Designing a minibinder against an acyltransferase family protein

An asparagine sits midway along a helix of our target, an acyltransferase family protein from Pseudomonadota, and all three helices of a 72-residue minibinder reach toward it. Every structure and outcome here is a computer prediction, and none comes from an experiment.

The target sequence: MIRKNPSGDLPLIAESAYVDKTAIICGKVVIGEFSSIAHRSIVHGPCTVGNRVFIGFNSVLFNCVVGDGCVVRHNSVVDGRDLPEAFYVPSTTRIGPNTDLSQYPPVSVSASEFSEDVARTNVDLVRGYKALQNEF

The starting binder: SLREQIISNGMMGVPDDMSQELRDQMRAVAEDTATDMLAALAADSDAALEQAARDQIRFYNEVLEKYKAENQ

Co-folded model of the target and the binder:
């Protein structure tokens, strides 16, 4: 669901980005090219999501800038903290205004573990489309 | 489109300093995955969908291993 905030700001979402129908994108939000906002995620402005960003299932972004190529894994919260390019947020992680980002590995170190998340996300994406096609 | 999103997901996590040759291989894996998963969707075959997912994991990791070998 894509909606305005009380001030009338509406999200600006790149044509190539994927926003699952169960996700909520609200207010002053920009989502870049080829980014994926997965099932049940919330992006509440003010937020800027860069290009090629993955926001995993049931994750929340609020008041943040997420650099290009970032991966935010499932059940995570990014609140009041900007993420540099290619940053990797492990599953079930809370990133707040004072979080020490140096404790997290770069995406390139984690890529082989991430391949399973990529494939699972694609399966869930296809299954979601299948469910919509079968609805009467 | 669903095809574009499957491809985009397949390019996530790819190192920024990967050579153009290896990046092209990774994109080919992502495009093949999209083709296979859309075919599985058209055939209403969960088995084909799960096989496409296993193939994506294997080939994605194979390209990544080439990248690691180049940067030794």
């Amino acid at each position: 669901m894509i909606r305005k905030n009380p001030s009338g700001d509406l999200p600006l979402i790149a044509e190539s980005a994927y926003v699952d129908k169960t996700a909520i994108i609200c207010g002053k939000v920009v989502i870049g090219e080829f980014s994926s906002i997965a099932h049940r995620s919330i992006v509440h402005g003010p937020c800027t999501v860069g290009n090629r960003v993955f926001i995993g299932f049931n994750s929340v972004l609020f008041n943040c800038v997420v650099g290009d190529g970032c991966v935010v894994r499932h059940n995570s919260v990014v609140d009041g903290r900007d993420l540099p390019e290619a940053f990797y947020v492990p599953s079930t992680t809370r990133i707040g205004p004072n979080t020490d980002l140096s404790q997290y590995p770069p995406v390139s170190v984690s890529a082989s573990e991430f391949s399973e998340d990529v494939a699972r996300t694609n399966v869930d994406l296809v299954r979601g489309y299948k469910a919509l096609q079968n609805e009467f | 489109s669903l095809r574009e999103q499957i491809i985009s997901n397949g390019m996530m996590g790819v190192p920024d300093d990967m050579s153009q040759e290896l990046r092209d291989q990774m994109r080919a894996v992502a495009e093949d995955t999209a083709t296979d998963m859309l075919a599985a969707l058209a055939a209403d075959s969960d088995a084909a969908l799960e096989q496409a997912a296993r193939d994506q994991i294997r080939f994605y990791n194979e390209v990544l291993e080439k990248y690691k070998a180049e940067n030794q």

That asparagine is the target's Asn122, met by the binder's Ile6, Asn9, Met37 and Gln56. Each candidate makes one or two swaps in the binder and is compared with the current lead, the best design up to that point.

1. What happens if we make Gln5His in the first helix and Ile57Arg in the third? The pair is predicted to be helpful and gives us a new lead. Position 5 leaves the target's Leu125 to hydrogen bond with its His39. Arg57 stays against the target's Glu116 and Ala119 and adds a salt bridge to the glutamate, which isoleucine cannot do. The binder also shifts, and we cannot credit either swap alone.

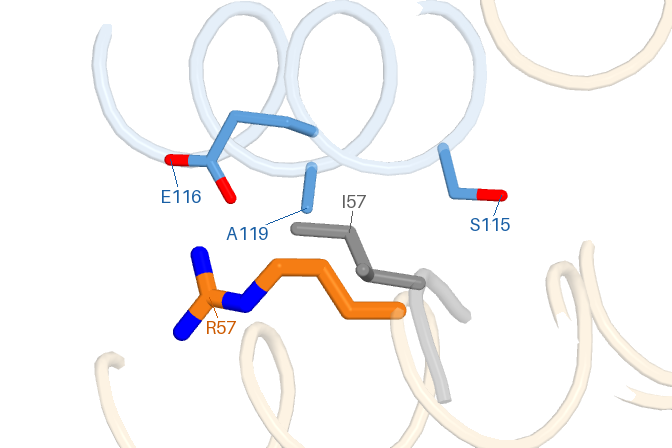
Ile57Arg, with the old side chain gray, the new one orange, and the target's Ser115, Glu116 and Ala119 blue. Here and below, any dashes link polar atoms that lie close in one sampled model; only those that persist from model to model count as bonds in the text.

2. How about two loop swaps, Gly13Ala and Asp44Glu? Together they are predicted to be severely harmful, and the binder can no longer be placed reliably. Gly13 lies at the edge of a hydrophobic patch that includes the target's Phe54, Val71 and Phe114, while Asp44 pairs with its Lys130. The charge is preserved, so added bulk or altered loop geometry may be responsible.

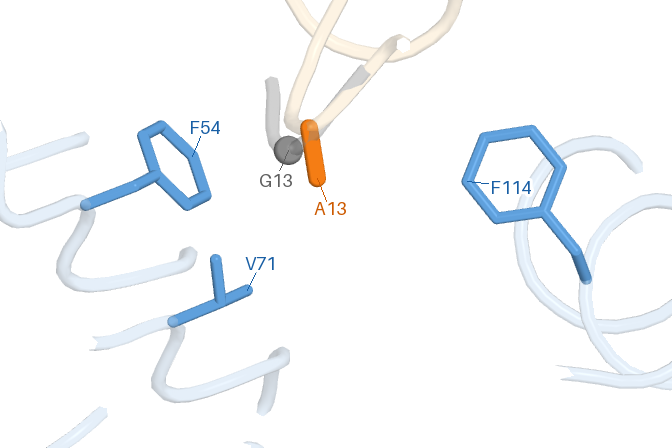
Gly13Ala beside the target's Phe54, Val71 and Phe114.

3. What do Leu49Ile and Gln56Gly do in the third helix? They are predicted to be harmless but bring no gain, so the current lead stays. Isoleucine covers the target's Val123 and Val126 as leucine does, while glycine gives up a hydrogen bond to its Asn122. The binder shifts, and new contacts from its first helix may offset that loss.

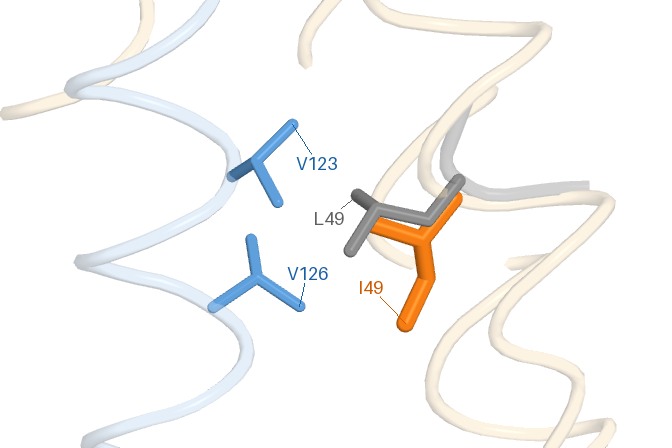
Leu49Ile at the target's Val123 and Val126, with the old binder overlaid on the new pose.

4. What would you expect from Gly13Ser and Asp16Leu, both in the first loop? This candidate is predicted to be very harmful, with no dependable bound structure. In the current lead, Asp16 forms a salt bridge with the target's Arg52. Leucine cannot keep it, and serine restricts a backbone that glycine leaves flexible, so either could be the cause.

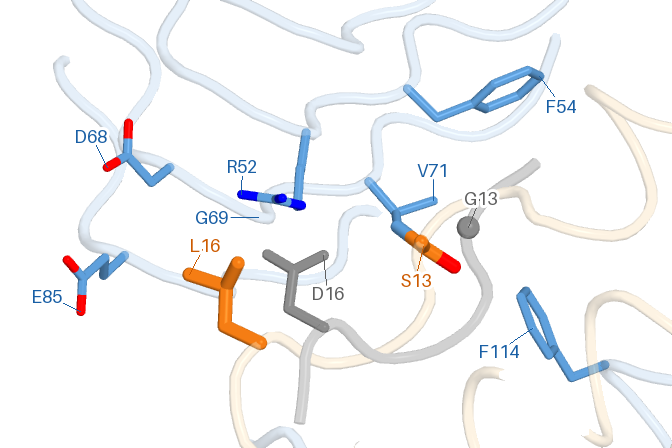
Asp16Leu and Gly13Ser near the target's Arg52, Phe54, Val71 and Phe114.

5. Suppose we put Tyr60Phe and Leu64Met into the third helix: what follows? The change is predicted to be harmless, about level with the current lead, and is not kept. Position 60 moves from the target's Phe114 and Val118 to its Ala111 and Ser115. Leu64 rests on the target's Ala111 and Phe114, whereas methionine only grazes the surface. As the binder shifts, fresh first-helix contacts perhaps compensate.

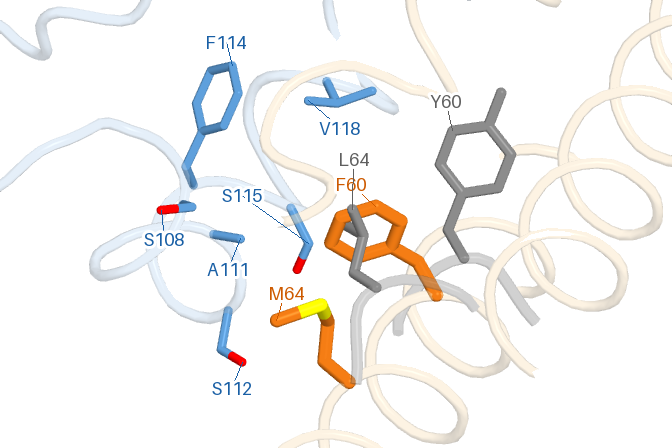
Tyr60Phe and Leu64Met along the target's Ala111, Phe114, Ser115 and Val118.

6. How does the binder take Met37Thr in the second helix with Asn61His in the third? The combination is predicted to be severely harmful, leaving its placement uncertain. Met37 lies against the target's Asn122 and Val126, and Asn61 hydrogen bonds to the target's Ser115 and Ser112 backbone. Threonine may be too short for the first job, or histidine too bulky for the second.

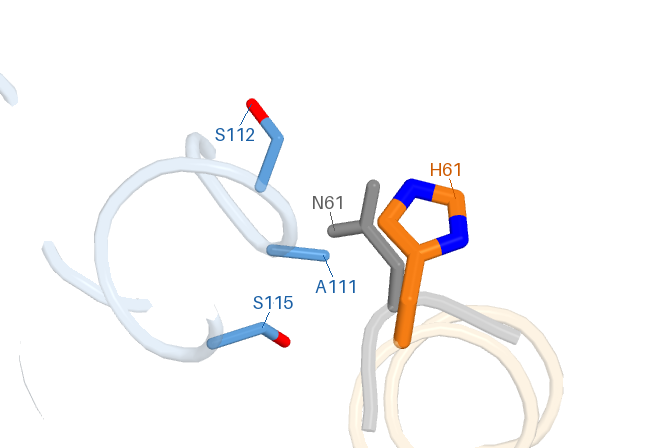
Asn61His beside the target's Ala111, Ser112 and Ser115.

7. What about Arg57Gln alone? It is predicted to be harmless, and the current lead keeps its arginine. Glutamine loses the salt bridge but still lies against the target's Glu116, and also meets Ser115 next to it. This suggests that the charge pairing is dispensable, as exposed salt bridges often are.

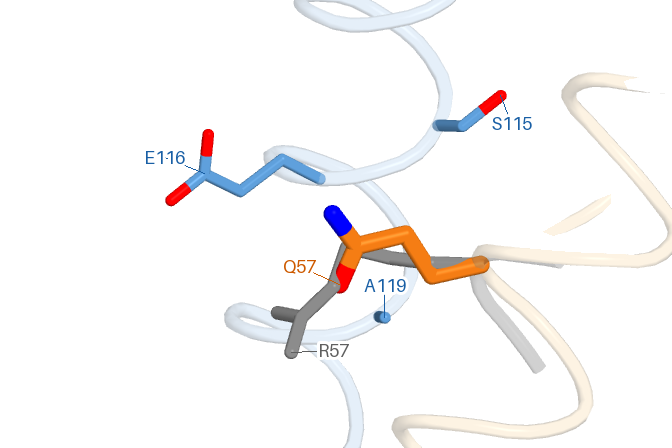
Arg57Gln with the target's Ser115, Glu116 and Ala119.

8. And Leu64Phe by itself? This swap is predicted to be helpful, and we carry it forward. The ring keeps leucine's contacts with the target's Ala111 and Phe114 and extends to its Val107. Fuller coverage of this hydrophobic patch probably explains the gain, although the binder's Lys68 loosens from the target's Ser108.

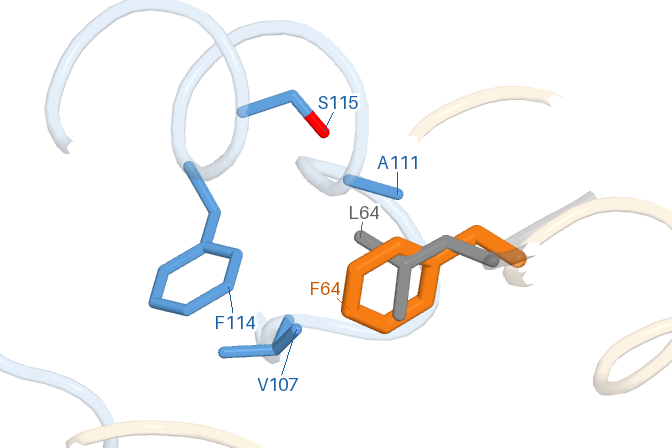
Leu64Phe among the target's Val107, Ala111 and Phe114.

9. Back in the first loop, what does Gly13Ile do? It is predicted to be harmful. Isoleucine settles against the target's Phe114, which glycine only brushes, but the binder shifts and its Asn9 loses hydrogen bonds to the target's Arg73 and His74. One added hydrophobic contact seems a poor trade for that polar network.

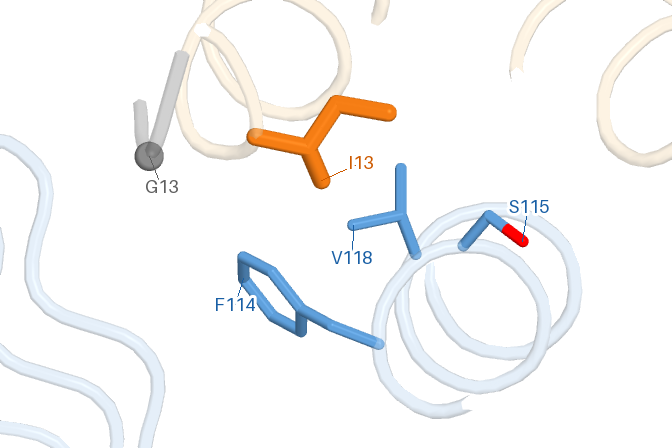
Gly13Ile near the target's Phe114, Ser115 and Val118, with the old binder overlaid on the new pose.

10. What if we make Met12Ser, one residue earlier? The swap is predicted to be very harmful, and no reliable complex emerges. Met12 sits against the target's Gly56, and its backbone hydrogen bonds to the target's Arg73. Serine has the same backbone, so the long nonpolar side chain is probably what seats the loop.

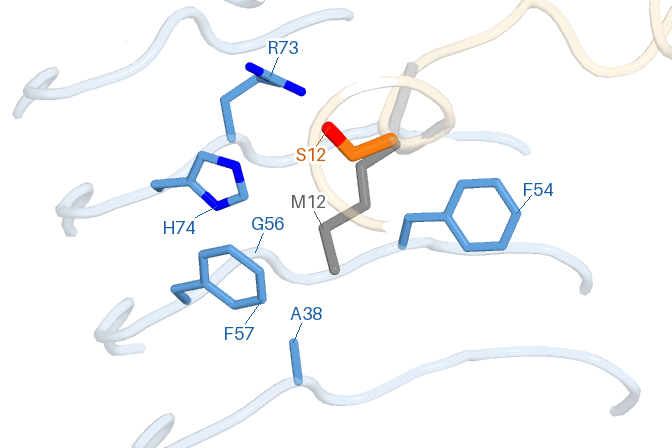
Met12Ser with the target's Phe54, Gly56, Arg73 and His74.

11. How do Leu2Gln and Tyr67Lys, at opposite ends of the binder, fare? They are predicted to be harmful. Leu2 touches the target's Leu125, Val126 and Tyr129, but glutamine keeps only the last, and Lys67 drops the tyrosine's contact with the target's Ser108. A few gains elsewhere apparently cannot repay the lost packing.

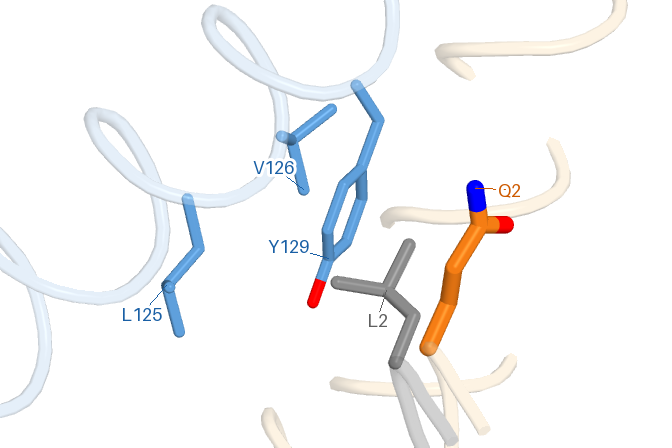
Leu2Gln beside the target's Leu125, Val126 and Tyr129.

12. Where do Ser8Met in the first helix and Lys68Asn in the third take us? The pair is predicted to be helpful and joins the current lead. Ser8 only skims the target's Phe57, while the longer methionine reaches its Tyr18. Asn68 replaces a glancing contact with a hydrogen bond to the backbone of the target's Ser108. Either could supply the gain.

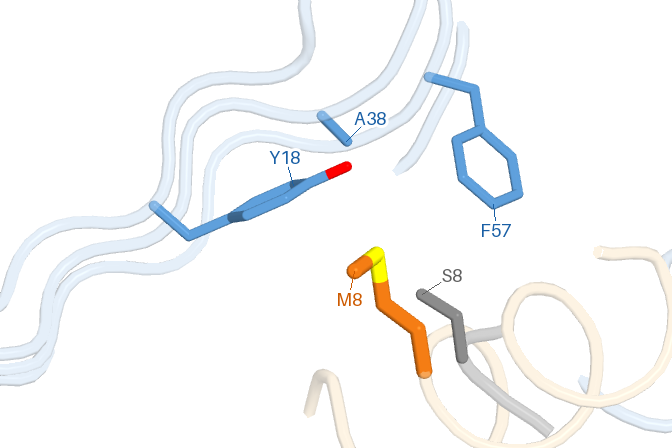
Ser8Met near the target's Tyr18, Ala38 and Phe57.

13. What is your guess for Asn9Gly in the first helix with Leu49Phe in the third? This candidate is predicted to be severely harmful and has no trustworthy placement. Asn9 hydrogen bonds to the target's Arg73, His74, Asn122 and Val118 backbone, and glycine removes the amide at the centre of that network. Phenylalanine may also crowd the target's Val123 and Val126.

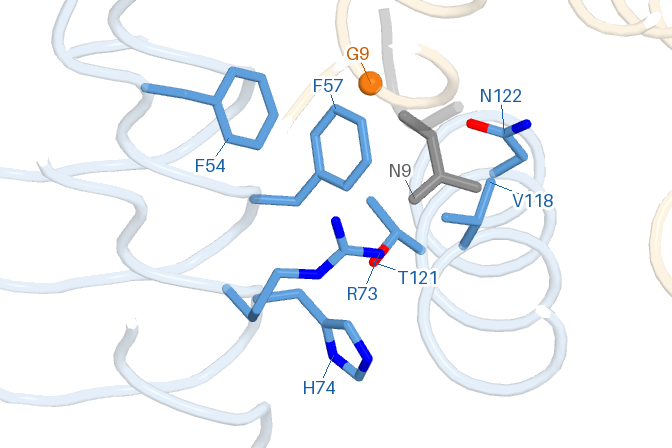
Asn9Gly among the target's Arg73, His74, Val118 and Asn122.

14. What of Leu2Val and Asn9Leu, both in the first helix? These are predicted to be very harmful, leaving the binding arrangement unresolved. Leucine is close to asparagine in size, but its side chain cannot hydrogen bond, which hints that filling position 9 is not enough. The shorter Val2 could also lose reach toward the target's Leu125, Val126 and Tyr129.

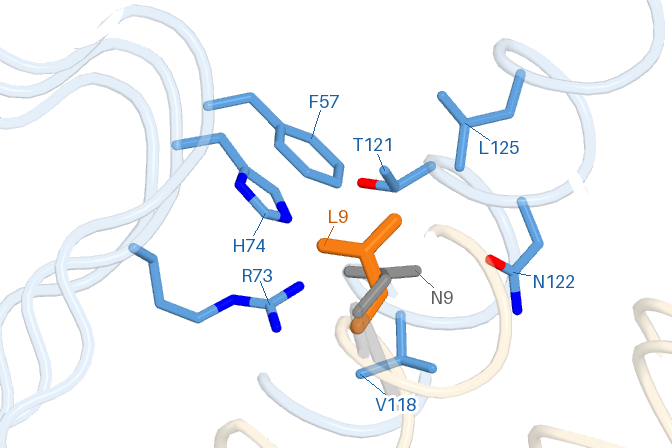
Asn9Leu with the target's Phe57, Arg73, His74 and Asn122.

15. How does the third helix respond to Leu49Met and Arg57Leu? The result is predicted to be severely harmful. Met49 keeps the target's Val126 but loses its Val123, and Leu57 puts a nonpolar group against the target's Glu116 in place of a salt bridge. Since glutamine does without that bridge, its loss is an unlikely sole cause, and the contacts do not fully explain so large a drop.

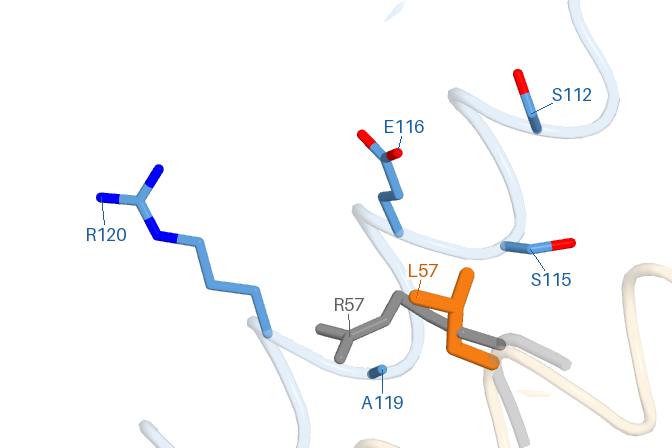
Arg57Leu beside the target's Ser115, Glu116 and Ala119.

16. In the same helix, what comes of Ala53Gly and Asn68Lys? They are predicted to be harmful. Restoring lysine removes the hydrogen bond to the target's Ser108 backbone. Position 53 hardly meets the target's Ala119 and Val123 in either form, but glycine tends to destabilize helices, so both swaps remain suspects.

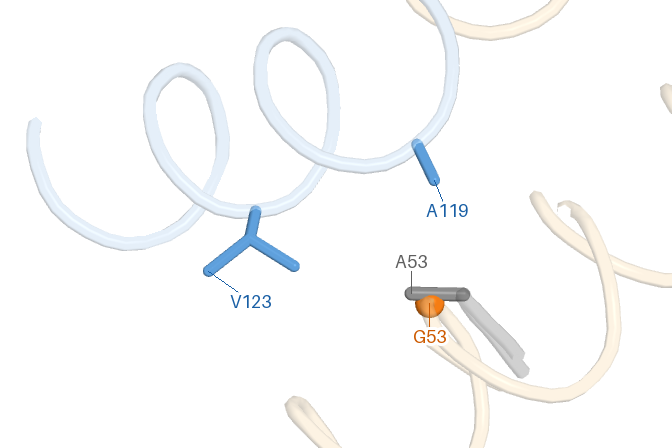
Ala53Gly opposite the target's Ala119 and Val123.

17. What happens with Met37Phe in the second helix and Asp44Leu in the following loop? The two are predicted to be very harmful, and the binder finds no convincing position. A rigid ring may fit the target's Asn122 and Val126 less well than flexible methionine, and leucine cannot keep the salt bridge to its Lys130.

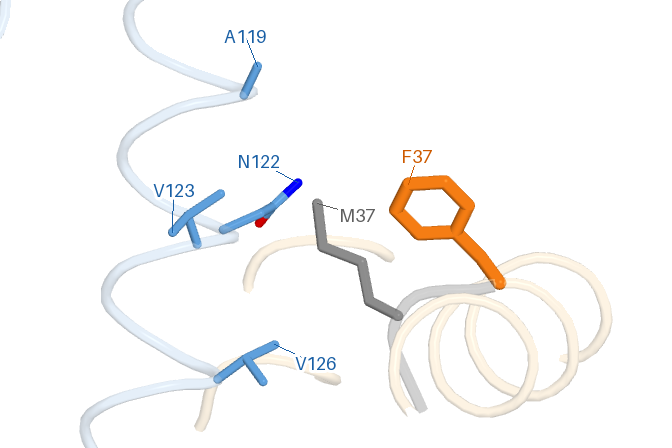
Met37Phe near the target's Asn122, Val123 and Val126.

18. And if Gly13Ile comes with Leu49Lys? That pairing is predicted to be severely harmful, with no reliable bound model. We have seen Gly13Ile cost something alone in an earlier lead. Lysine probably adds to the damage by bringing a charge to the target's nonpolar Val123 and Val126.

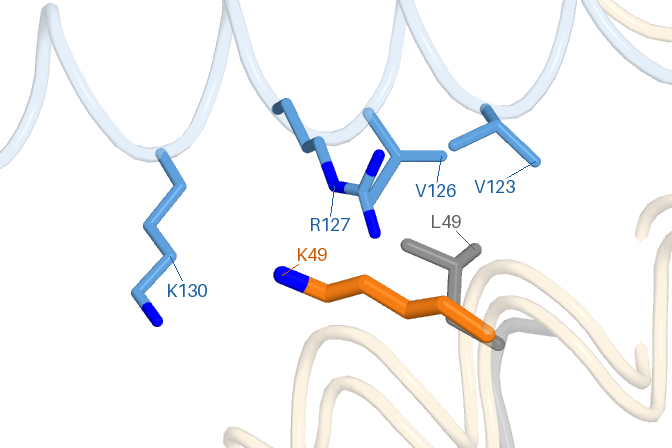
Leu49Lys with the target's Val123, Val126, Arg127 and Lys130.

19. What do we get from His5Gln in the first helix and Asp16Glu in the first loop? The pair is predicted to be helpful, and both swaps stay. Gln5 gives up histidine's hydrogen bond to the target's His39 but still lies against that residue and Phe57, and adds Leu125. The longer Glu16 keeps the salt bridge to the target's Arg52 and now rests against it too. Neither swap is isolated, though the return to glutamine suggests that histidine is not needed.

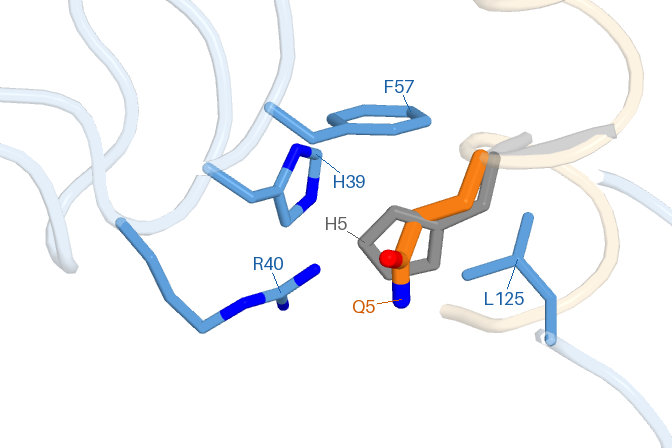
His5Gln among the target's His39, Arg40, Phe57 and Leu125.

This last candidate is the best overall and is predicted to be a large improvement on the start. It carries Ser8Met, Asp16Glu, Ile57Arg, Leu64Phe and Lys68Asn.

Its sequence: SLREQIIMNGMMGVPEDMSQELRDQMRAVAEDTATDMLAALAADSDAALEQAARDQRRFYNEVFEKYNAENQ

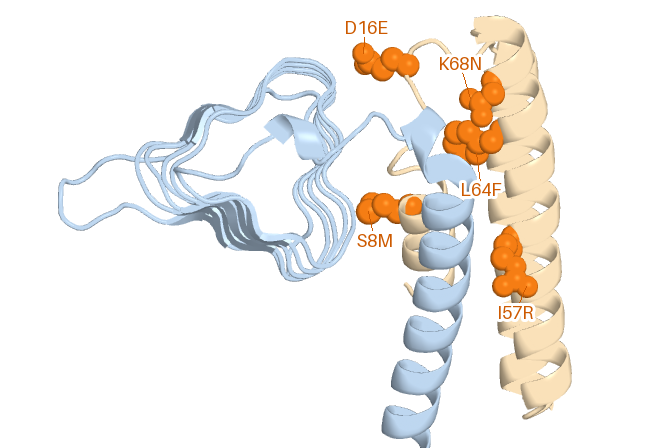
The final complex, with the target pale blue, the binder pale orange, and side chains that differ from the start as orange spheres.

So what does this target want? The predictions favor a polar centre flanked by hydrophobic packing. At the centre, the binder's Asn9 links the target's Arg73 and His74 to its Asn122. Single swaps give the clearest advice: keep a long nonpolar methionine at binder position 12, prefer glycine to isoleucine at 13, and put phenylalanine at 64 to cover the target's Val107, Ala111 and Phe114.

Paired swaps argue less firmly for the binder's Leu2, Met37 and Leu49 (or Ile49) around the target's Val126, for methionine at 8 and asparagine at 68, and for acidic residues at 16 and 44, facing the target's Arg52 and Lys130. Position 57 accepts either arginine or glutamine, both long and polar. The predictions disfavor designs that remove the amide at 9, shorten 12, enlarge 13, put polar groups on the hydrophobic patches, or set leucine opposite the target's charges.